# Side-chain replacements in an antibody Fv against a GatB/YqeY domain

The target was a GatB/YqeY domain-containing protein from Myxococcota.

Target sequence: MLSDEIKARMMAAMKAKKVVEKEVLSVALGEIQTEQARSGEAMKDDGVEKILRKLVKSNRETIAVTEDEARATTLTEEVAILEALLPQTLDESQIIAALAPVAEDIKAAAADGPATGVAMKHLKSEGAAVDGKTVALAVKKMRA

Starting Fv (heavy chain H: and light chain L:, each numbered sequentially): VH: EVQLVESGGGLVQPKGSLKLSCAASGFTFSDYWMNWVRQAPGKGLEWVARIGNKKDGYVTYYADSVKDRFTISRDDSQSMLYLQMNNLKTEDTAMYYCVRSHFDYWGQGTSVTVSS VL: DIQMTQSPASLSASVGETVTITCRASGNVLYRLAWFQQKQGKSPQLLVYNIDTLADGVPSRFSGSGSGTQYSLKINSLQPEDFGSYYCQHRRSSSTTFGGGTKLEIK

In silico complex, binder last:
Amino acid sequence: MLSDEIKARMMAAMKAKKVVEKEVLSVALGEIQTEQARSGEAMKDDGVEKILRKLVKSNRETIAVTEDEARATTLTEEVAILEALLPQTLDESQIIAALAPVAEDIKAAAADGPATGVAMKHLKSEGAAVDGKTVALAVKKMRA
Amino acid sequence: EVQLVESGGGLVQPKGSLKLSCAASGFTFSDYWMNWVRQAPGKGLEWVARIGNKKDGYVTYYADSVKDRFTISRDDSQSMLYLQMNNLKTEDTAMYYCVRSHFDYWGQGTSVTVSS
Amino acid sequence: DIQMTQSPASLSASVGETVTITCRASGNVLYRLAWFQQKQGKSPQLLVYNIDTLADGVPSRFSGSGSGTQYSLKINSLQPEDFGSYYCQHRRSSSTTFGGGTKLEIK
């Protein structure tokens, strides 16, 4: 489970005296634990990934406006640590390439909605990490 | 409405001096870092200088090409940004833009021509 | 300072085409990478900041992307109003660097 990996990495960072890594992973664990207490259930990996992506977004927003260069450097290091725990999402070109085996089915679908469903089914069967909006854009381009 | 209006450009001889002004309105000027950016005729954009806000101690930074010749300053009570340009060179000929921090608002520019 | 190498220097395209402009950084930009549009005789305007965030009022046909040292501005389905010059930018508190610019002309 991704939450167990985060905990293990946080403990290793503590022992190795990697302060930035330990602290950002502690924040992530705190948000996971708060949500688990609220729901009463262990969090699944996709829920953990949403928390990690939220933290990445928050750090990037702060980097954009801060004038403190030391803080910007620390926040950038935190983003790298958090993103290393996330599956890489494919961009539009990579999605189009990955959809080659089902390209005819996508083009033959009655509308963009059903075509996107075909694409999502195939990408999930391949284990590809994708953003649904990017998949829809790729499908629209393939059918143009 | 955010407005930035530059003035003080003109024709000046090499080794001369000129002071540019920028009048700011439509936002809390004292909260923002401010910049000067220039563009030589037919050329690209070049950042010149920036000055921090009151909270960050009015720190100043300069491009190497103008360091020790140009001085950026501000008057928060009048919402004014300034650029004092000394020992001018023909290479300083450009349109000079007043720019609010994070480069979201630009003035129309004031033209400086350095020619003998 | 970080240098920004922008390519191509000029580009001709027709209305409706998709174009991509690239910018290479000599070092870590700390996500502080922006794109500007400058129409002939006008001041530059911010299009994209923080690599991929559109500024307010910018059409969705514009997009920024990239990581590491390689960044791109993509313009889908060019419109007549999109012709002009484009600049990438990196900023720090102590300095700001612009790319050399790309002049986008109608074919």
């Amino acid at each position: 489970m991704l939450s167990d990996e985060i905990k293990a990495r946080m403990m290793a960072a503590m022992k190795a005296k990697k302060v930035v890594e330990k602290e950002v992973l502690s924040v992530a664990l705190g948000e996971i634990q708060t949500e688990q207490a609220r729901s009463g259930e262990a969090m699944k990996d996709d829920g953990v990934e949403k928390i990690l992506r939220k933290l990445v977004k928050s750090n990037r927003e702060t980097i954009a406006v801060t004038e403190d260069e030391a803080r910007a450097t620390t926040l950038t290091e935190e983003v790298a640590i958090l993103e290393a725990l996330l599956p890489q999402t494919l961009d539009e070109s990579q999605i189009i390439a990955a959809l080659a085996p089902v390209a005819e089915d996508i083009k033959a679908a009655a509308a963009d909605g059903p075509a996107t469903g075909v694409a999502m089914k195939h990408l999930k069967s391949e284990g590809a990490a994708v953003d649904g909006k990017t998949v829809a854009l790729a499908v629209k381009k393939m059918r143009a | 409405e955010v407005q930035l209006v530059e003035s003080g450009g003109g024709l000046v001889q090499p080794k001369g001096s000129l002071k540019l002004s920028c009048a700011a309105s439509g936002f809390t000027f004292s909260d923002y870092w401010m910049n000067w950016v220039r563009q030589a005729p037919g050329k690209g954009l070049e950042w010149v200088a920036r000055i921090g806000n009151k909270k960050d101690g009015y720190v100043t930074y300069y491009a190497d090409s103008v360091k020790d010749r140009f001085t950026i300053s501000r008057d928060d009570s009048q919402s004014m940004l300034y650029l004092q340009m000394n020992n001018l060179k023909t290479e300083d000929t450009a349109m000079y833009y007043c720019v609010r921090s994070h480069f979201d608002y630009w003035g129309q520019g004031t033209s400086v021509t350095v020619s003998s | 300072d970080i240098q920004m190498t922008q390519s191509p220097a000029s580009l001709s395209a027709s209305v409706g085409e998709t174009v991509t402009i690239t910018c290479r950084a000599s070092g870590n930009v700390l996500y502080r990478l922006a794109w500007f549009q400058q129409k002939q005789g006008k001041s530059p305007q911010l299009l994209v900041y923080n690599i991929d965030t559109l500024a307010d009022g910018v059409p969705s046909r514009f997009s920024g992307s990239g990581s590491g040292t390689q960044y791109s501005l993509k313009i889908n389905s060019l419109q007549p109003e999109d012709f002009g010059s484009y600049y990438c930018q990196h900023r720090r508190s102590s300095s700001t660097t612009f790319g050399g610019g790309t002049k986008l002309e109608i074919k």

All structures and binding outcomes here were computed, and none was tested by experiment.

## Mutant 1

Replacing L:tyrosine 31 with tryptophan, L:arginine 32 with lysine and L:asparagine 50 with arginine was predicted to impair binding. In CDR-L1, L:Tyr31 had rested against target Arg60, Ile63, Thr76 and Val79, while L:Arg32 had hydrogen-bonded to the target backbone and formed a salt bridge with Glu69. In CDR-L2, L:Asn50 had hydrogen-bonded to Arg60. The mutant could not be docked reliably, and no single replacement could be blamed. The starting design remained the incumbent.

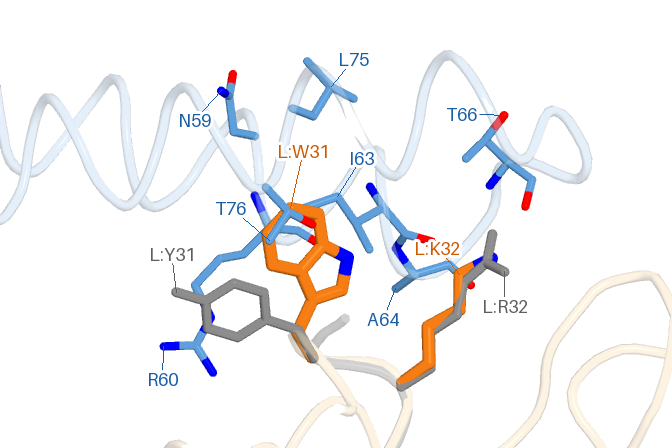
L:tyrosine 31 to tryptophan and L:arginine 32 to lysine, overlaid on the earlier pose near target Arg60, Ile63 and Thr76, with old side chains gray, new ones orange and target residues blue. Only one of the repeated predictions is pictured each time, with dashes for its possible hydrogen bonds; the text goes by what most predictions agree on, which may be fewer bonds.

## Mutant 2

With L:asparagine 50 to isoleucine, predicted affinity increased. The residue kept its main-chain hydrogen bond to target Arg60 and its contact with Ala64, but traded a hydrogen bond to the Arg60 backbone for packing against that residue. L:Tyr49 also reached Ala64, while L:Arg32 lost its bond to the Ile63 backbone. Closer nonpolar contact with this helix may have outweighed the lost bonds. The mutant became the incumbent.

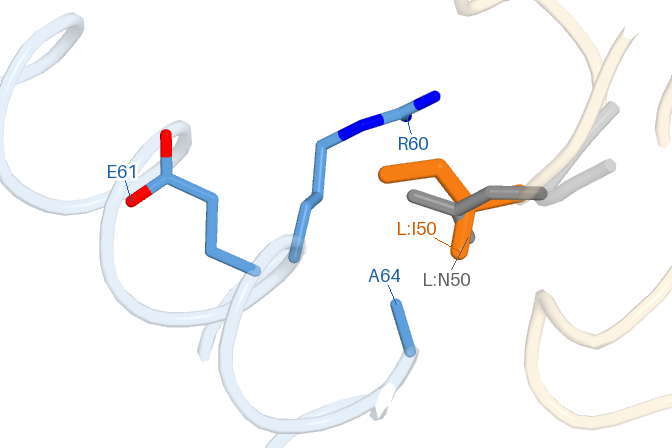
L:asparagine 50 to isoleucine, beside target Arg60, Glu61 and Ala64.

## Mutant 3

In CDR-L3, L:arginine 92 to tyrosine was expected to hurt binding. The arginine had only grazed target Glu69, whereas the tyrosine packed against it, so the contacts did not explain the decline. The replacement was dropped.

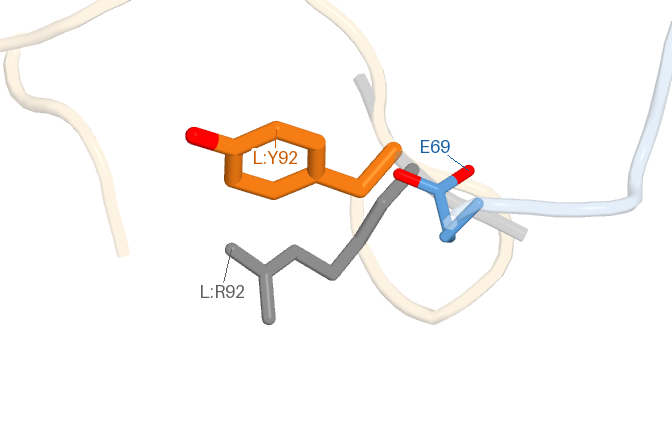
L:arginine 92 to tyrosine, next to target Glu69.

## Mutant 4

The mutant carrying H:tryptophan 33 to arginine was predicted to bind far more weakly. The CDR-H1 tryptophan had lain against Glu67 in a target loop. Although arginine offered a complementary charge, no dependable pose emerged, suggesting that the broad, rigid ring mattered more. The tryptophan stayed.

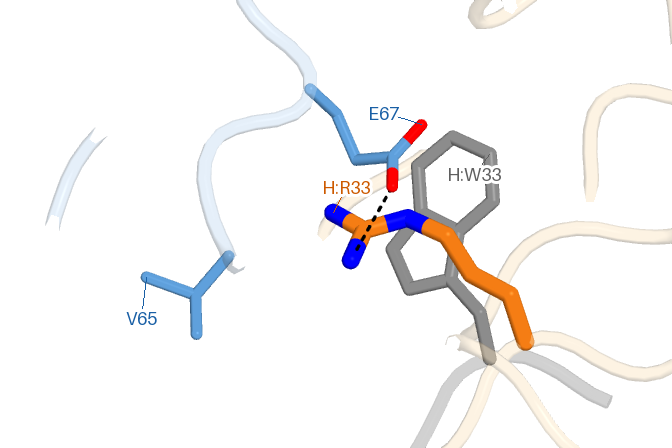
H:tryptophan 33 to arginine, with target Val65 and Glu67.

## Mutant 5

Predicted affinity fell sharply with L:serine 93 to tyrosine. This CDR-L3 serine had hydrogen-bonded to the backbone of target Glu67 and engaged Glu69 through both side chain and main chain. With tyrosine, the placement of the antibody became uncertain. Its hydroxyl, at the far end of a ring, probably could not stand in at such short range. The incumbent stood.

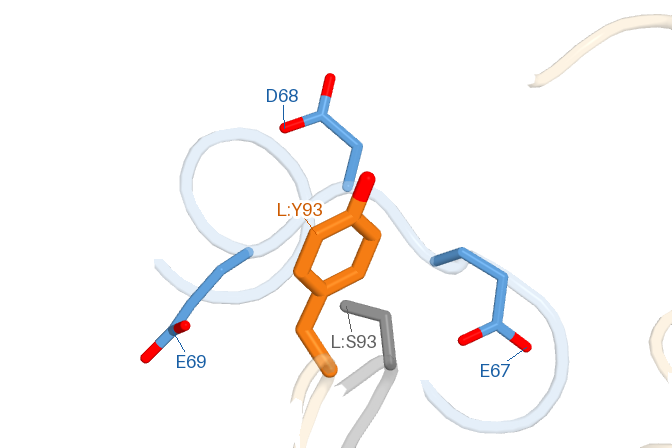
L:serine 93 to tyrosine, near target Glu67, Asp68 and Glu69.

## Mutant 6

Together, H:aspartate 56 to asparagine, L:tyrosine 31 to asparagine and L:arginine 92 to serine were predicted to impair binding severely. H:Asp56, in CDR-H2, had merely brushed target Glu67, as L:Arg92 had Glu69. Losing the broad packing of L:Tyr31 was therefore the likeliest reason that no credible complex emerged, although it was not isolated. None of the replacements was kept.

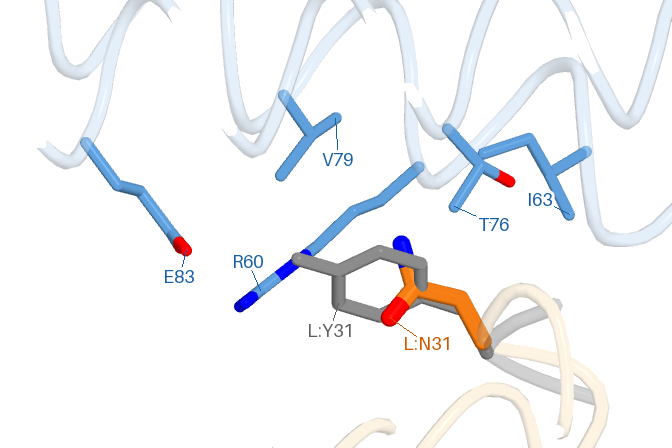
L:tyrosine 31 to asparagine, among target Arg60, Ile63, Thr76, Val79 and Glu83.

## Mutant 7

Combining H:aspartate 56 to glutamine, L:tyrosine 49 to asparagine and L:aspartate 52 to glutamine gave a mutant predicted to bind much worse. The framework residue L:Tyr49 had packed against target Ala64, and L:Asp52 in CDR-L2 had formed a salt bridge with Arg60. Neutral amides offered neither the ring nor the charge, and the pose was left unresolved. Either loss, or the peripheral H:Asp56 replacement, could have contributed. The incumbent was retained.

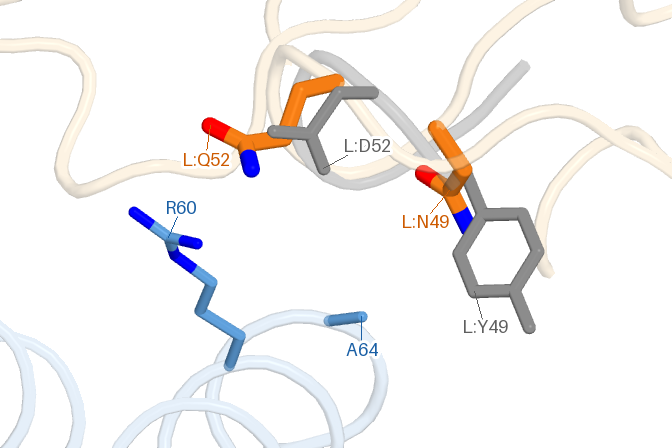
L:tyrosine 49 to asparagine and L:aspartate 52 to glutamine, by target Arg60 and Ala64.

## Mutant 8

On its own, L:arginine 32 to serine was expected to hurt binding badly. The arginine had lain against target Ile63 and paired with Glu69. Serine, short and uncharged, was presumably unable to fill either role, and no trustworthy pose was found. The arginine was kept.

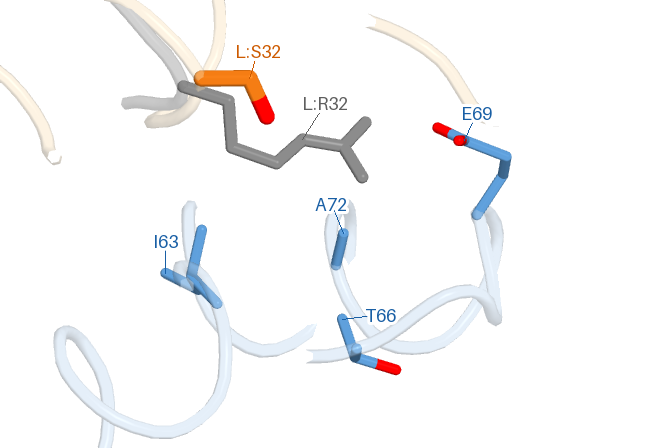
L:arginine 32 to serine, overlaid on the earlier pose near target Ile63, Thr66, Glu69 and Ala72.

## Mutant 9

The combination of L:isoleucine 50 to glutamine, L:threonine 53 to tyrosine and L:arginine 92 to asparagine was predicted to improve binding. L:Gln50 restored a hydrogen bond to the backbone of target Arg60 and still touched Ala64. In the same loop, L:Tyr53 packed against Arg60, which the threonine had hardly reached; an aromatic ring suits the flat face and aliphatic stem of arginine. L:Asn92 remained at the fringe of Glu69.

Meanwhile, L:Arg91 lost a salt bridge with target Glu67, and L:Ser93 lost its bond to that residue's backbone. The gains around Arg60 plausibly outweighed these losses, but credit could not be divided. All three replacements entered the incumbent.

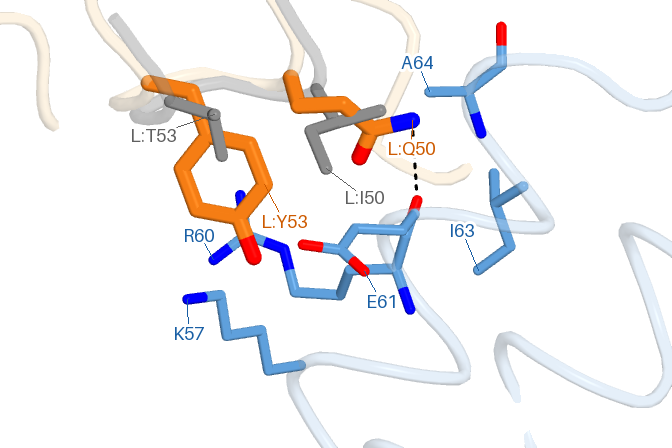
L:isoleucine 50 to glutamine and L:threonine 53 to tyrosine, alongside target Lys57, Arg60, Glu61 and Ala64.

## Mutant 10

With L:serine 93 to histidine, the antibody was predicted to bind far worse. The serine had still been packed against target Glu69 and hydrogen-bonded to it. Histidine can also donate hydrogen bonds, yet like tyrosine it yielded no convincing pose, which pointed to a lack of room for a ring. Serine remained.

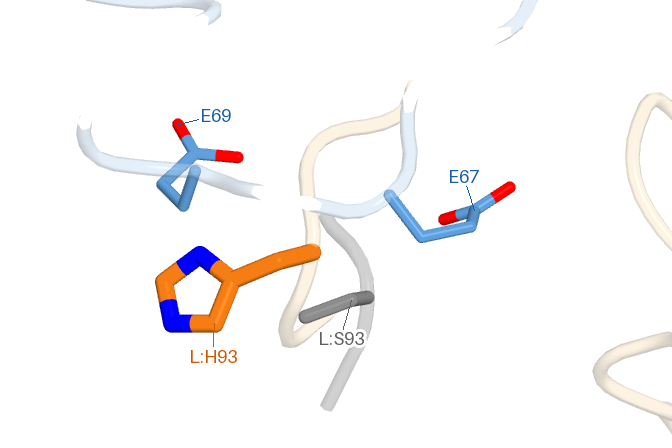
L:serine 93 to histidine, beside target Glu67 and Glu69.

## Mutant 11

Changing L:leucine 30 to glutamine produced a mutant predicted to bind more tightly. The CDR-L1 leucine had only packed against target Thr76. Glutamine preserved that contact and added a hydrogen bond to Thr73, although L:Gln50 lost its bond to the Arg60 backbone. An amide apparently suited this threonine-bearing helix face better than pure hydrocarbon. This mutant took over as the incumbent.

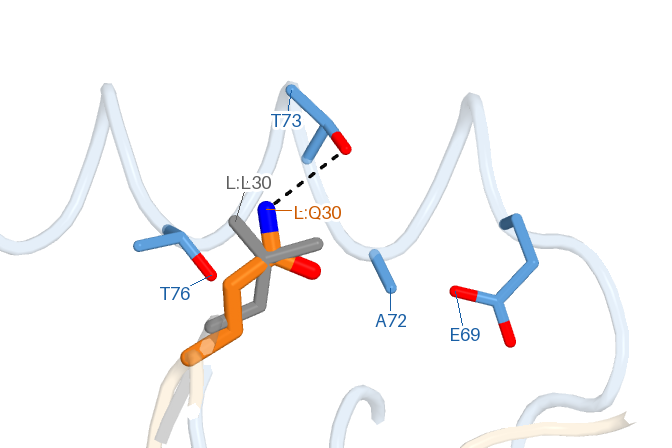
L:leucine 30 to glutamine, facing target Glu69, Ala72, Thr73 and Thr76.

## Mutant 12

Under L:tyrosine 31 to arginine, predicted affinity decreased steeply. Besides packing against target Arg60, Ile63, Thr76 and Val79, the tyrosine by now hydrogen-bonded to Glu83. Arginine might have paired with that glutamate, but the complex could not be modelled with assurance. A flexible cation was probably a poor substitute for a ring lying between nonpolar side chains and Arg60. The replacement was discarded.

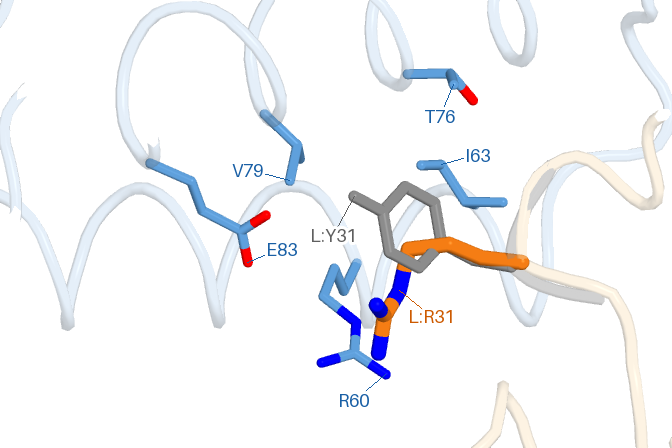
L:tyrosine 31 to arginine, overlaid on the earlier pose among target Arg60, Ile63, Thr76, Val79 and Glu83.

## Mutant 13

The replacement of L:aspartate 52 with alanine was predicted to impair binding greatly. The salt bridge with target Arg60 disappeared, and alanine made no lasting contact. L:Gln50 regained its bond to the Arg60 backbone, evidently without compensating. This supported a major role for the charge pair, consistent with mutant 7, and the aspartate stayed.

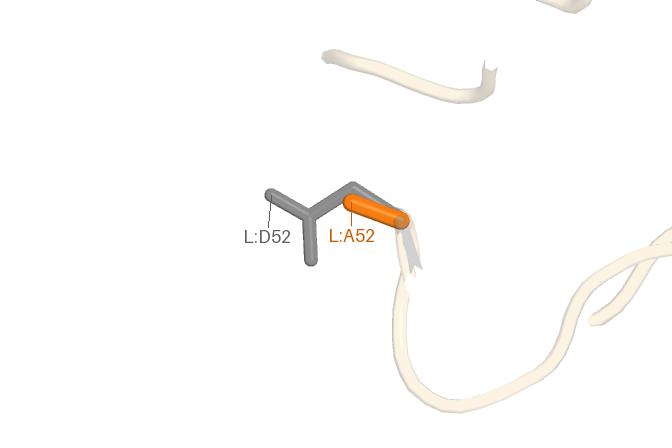
L:aspartate 52 to alanine, with the earlier binder overlaid on the new pose.

## Mutant 14

For L:arginine 91 to isoleucine, predicted affinity dropped markedly. The CDR-L3 arginine had hydrogen-bonded to the backbone of target Ala64. The shorter, nonpolar isoleucine side chain could not supply such a bond, which may explain why no firm pose was obtained. The incumbent was unchanged.

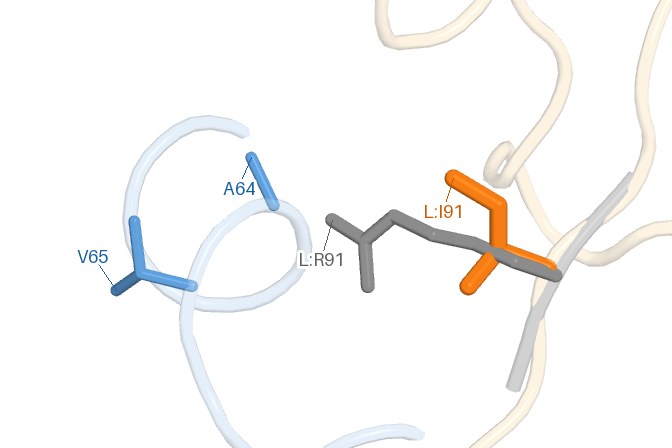
L:arginine 91 to isoleucine, overlaid on the earlier pose near target Ala64 and Val65.

## What the predictions favored

The best design was mutant 11, which differed from the start by L:Gln30, L:Gln50, L:Tyr53 and L:Asn92. It was predicted to bind far better than the starting Fv, with moderate confidence in the modelled interface.

Final Fv: VH: EVQLVESGGGLVQPKGSLKLSCAASGFTFSDYWMNWVRQAPGKGLEWVARIGNKKDGYVTYYADSVKDRFTISRDDSQSMLYLQMNNLKTEDTAMYYCVRSHFDYWGQGTSVTVSS VL: DIQMTQSPASLSASVGETVTITCRASGNVQYRLAWFQQKQGKSPQLLVYQIDYLADGVPSRFSGSGSGTQYSLKINSLQPEDFGSYYCQHRNSSSTTFGGGTKLEIK

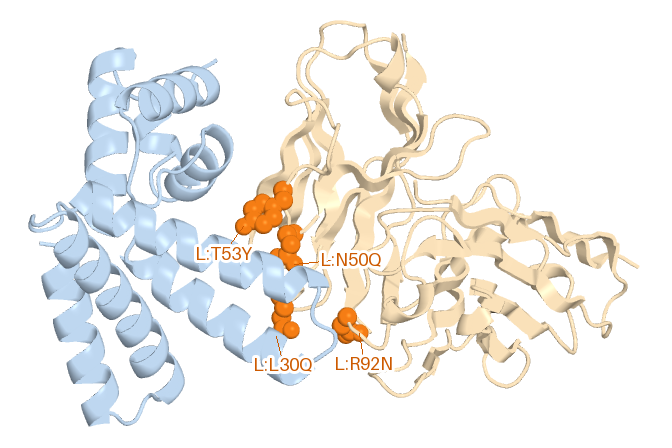
The final complex, with the target pale blue, the binder pale orange and side chains that differ from the start as orange spheres.

On the target's helices, the predictions favored an acid at L:52 to pair with Arg60, tyrosine at L:31 to cover Ile63 and Val79 and reach Glu83, and glutamine at L:30 for Thr73. Isoleucine at L:50 improved on asparagine, while glutamine there and tyrosine at L:53, which lay against Arg60 and Glu61, were supported only jointly with L:Asn92.

Around the target's acidic Glu67 and Glu69, they favored tryptophan at H:33, a small hydroxyl side chain at L:93 and arginine at L:32, with another arginine at L:91 bonding to the Ala64 backbone. H:His102 also bonded to Val65 and Glu67 but was never varied.

The predictions disfavored rings at L:92 or L:93, removal of the charges at L:32, L:52 or L:91, and arginine in place of the aromatic residues at H:33 or L:31, even with a target glutamate close by.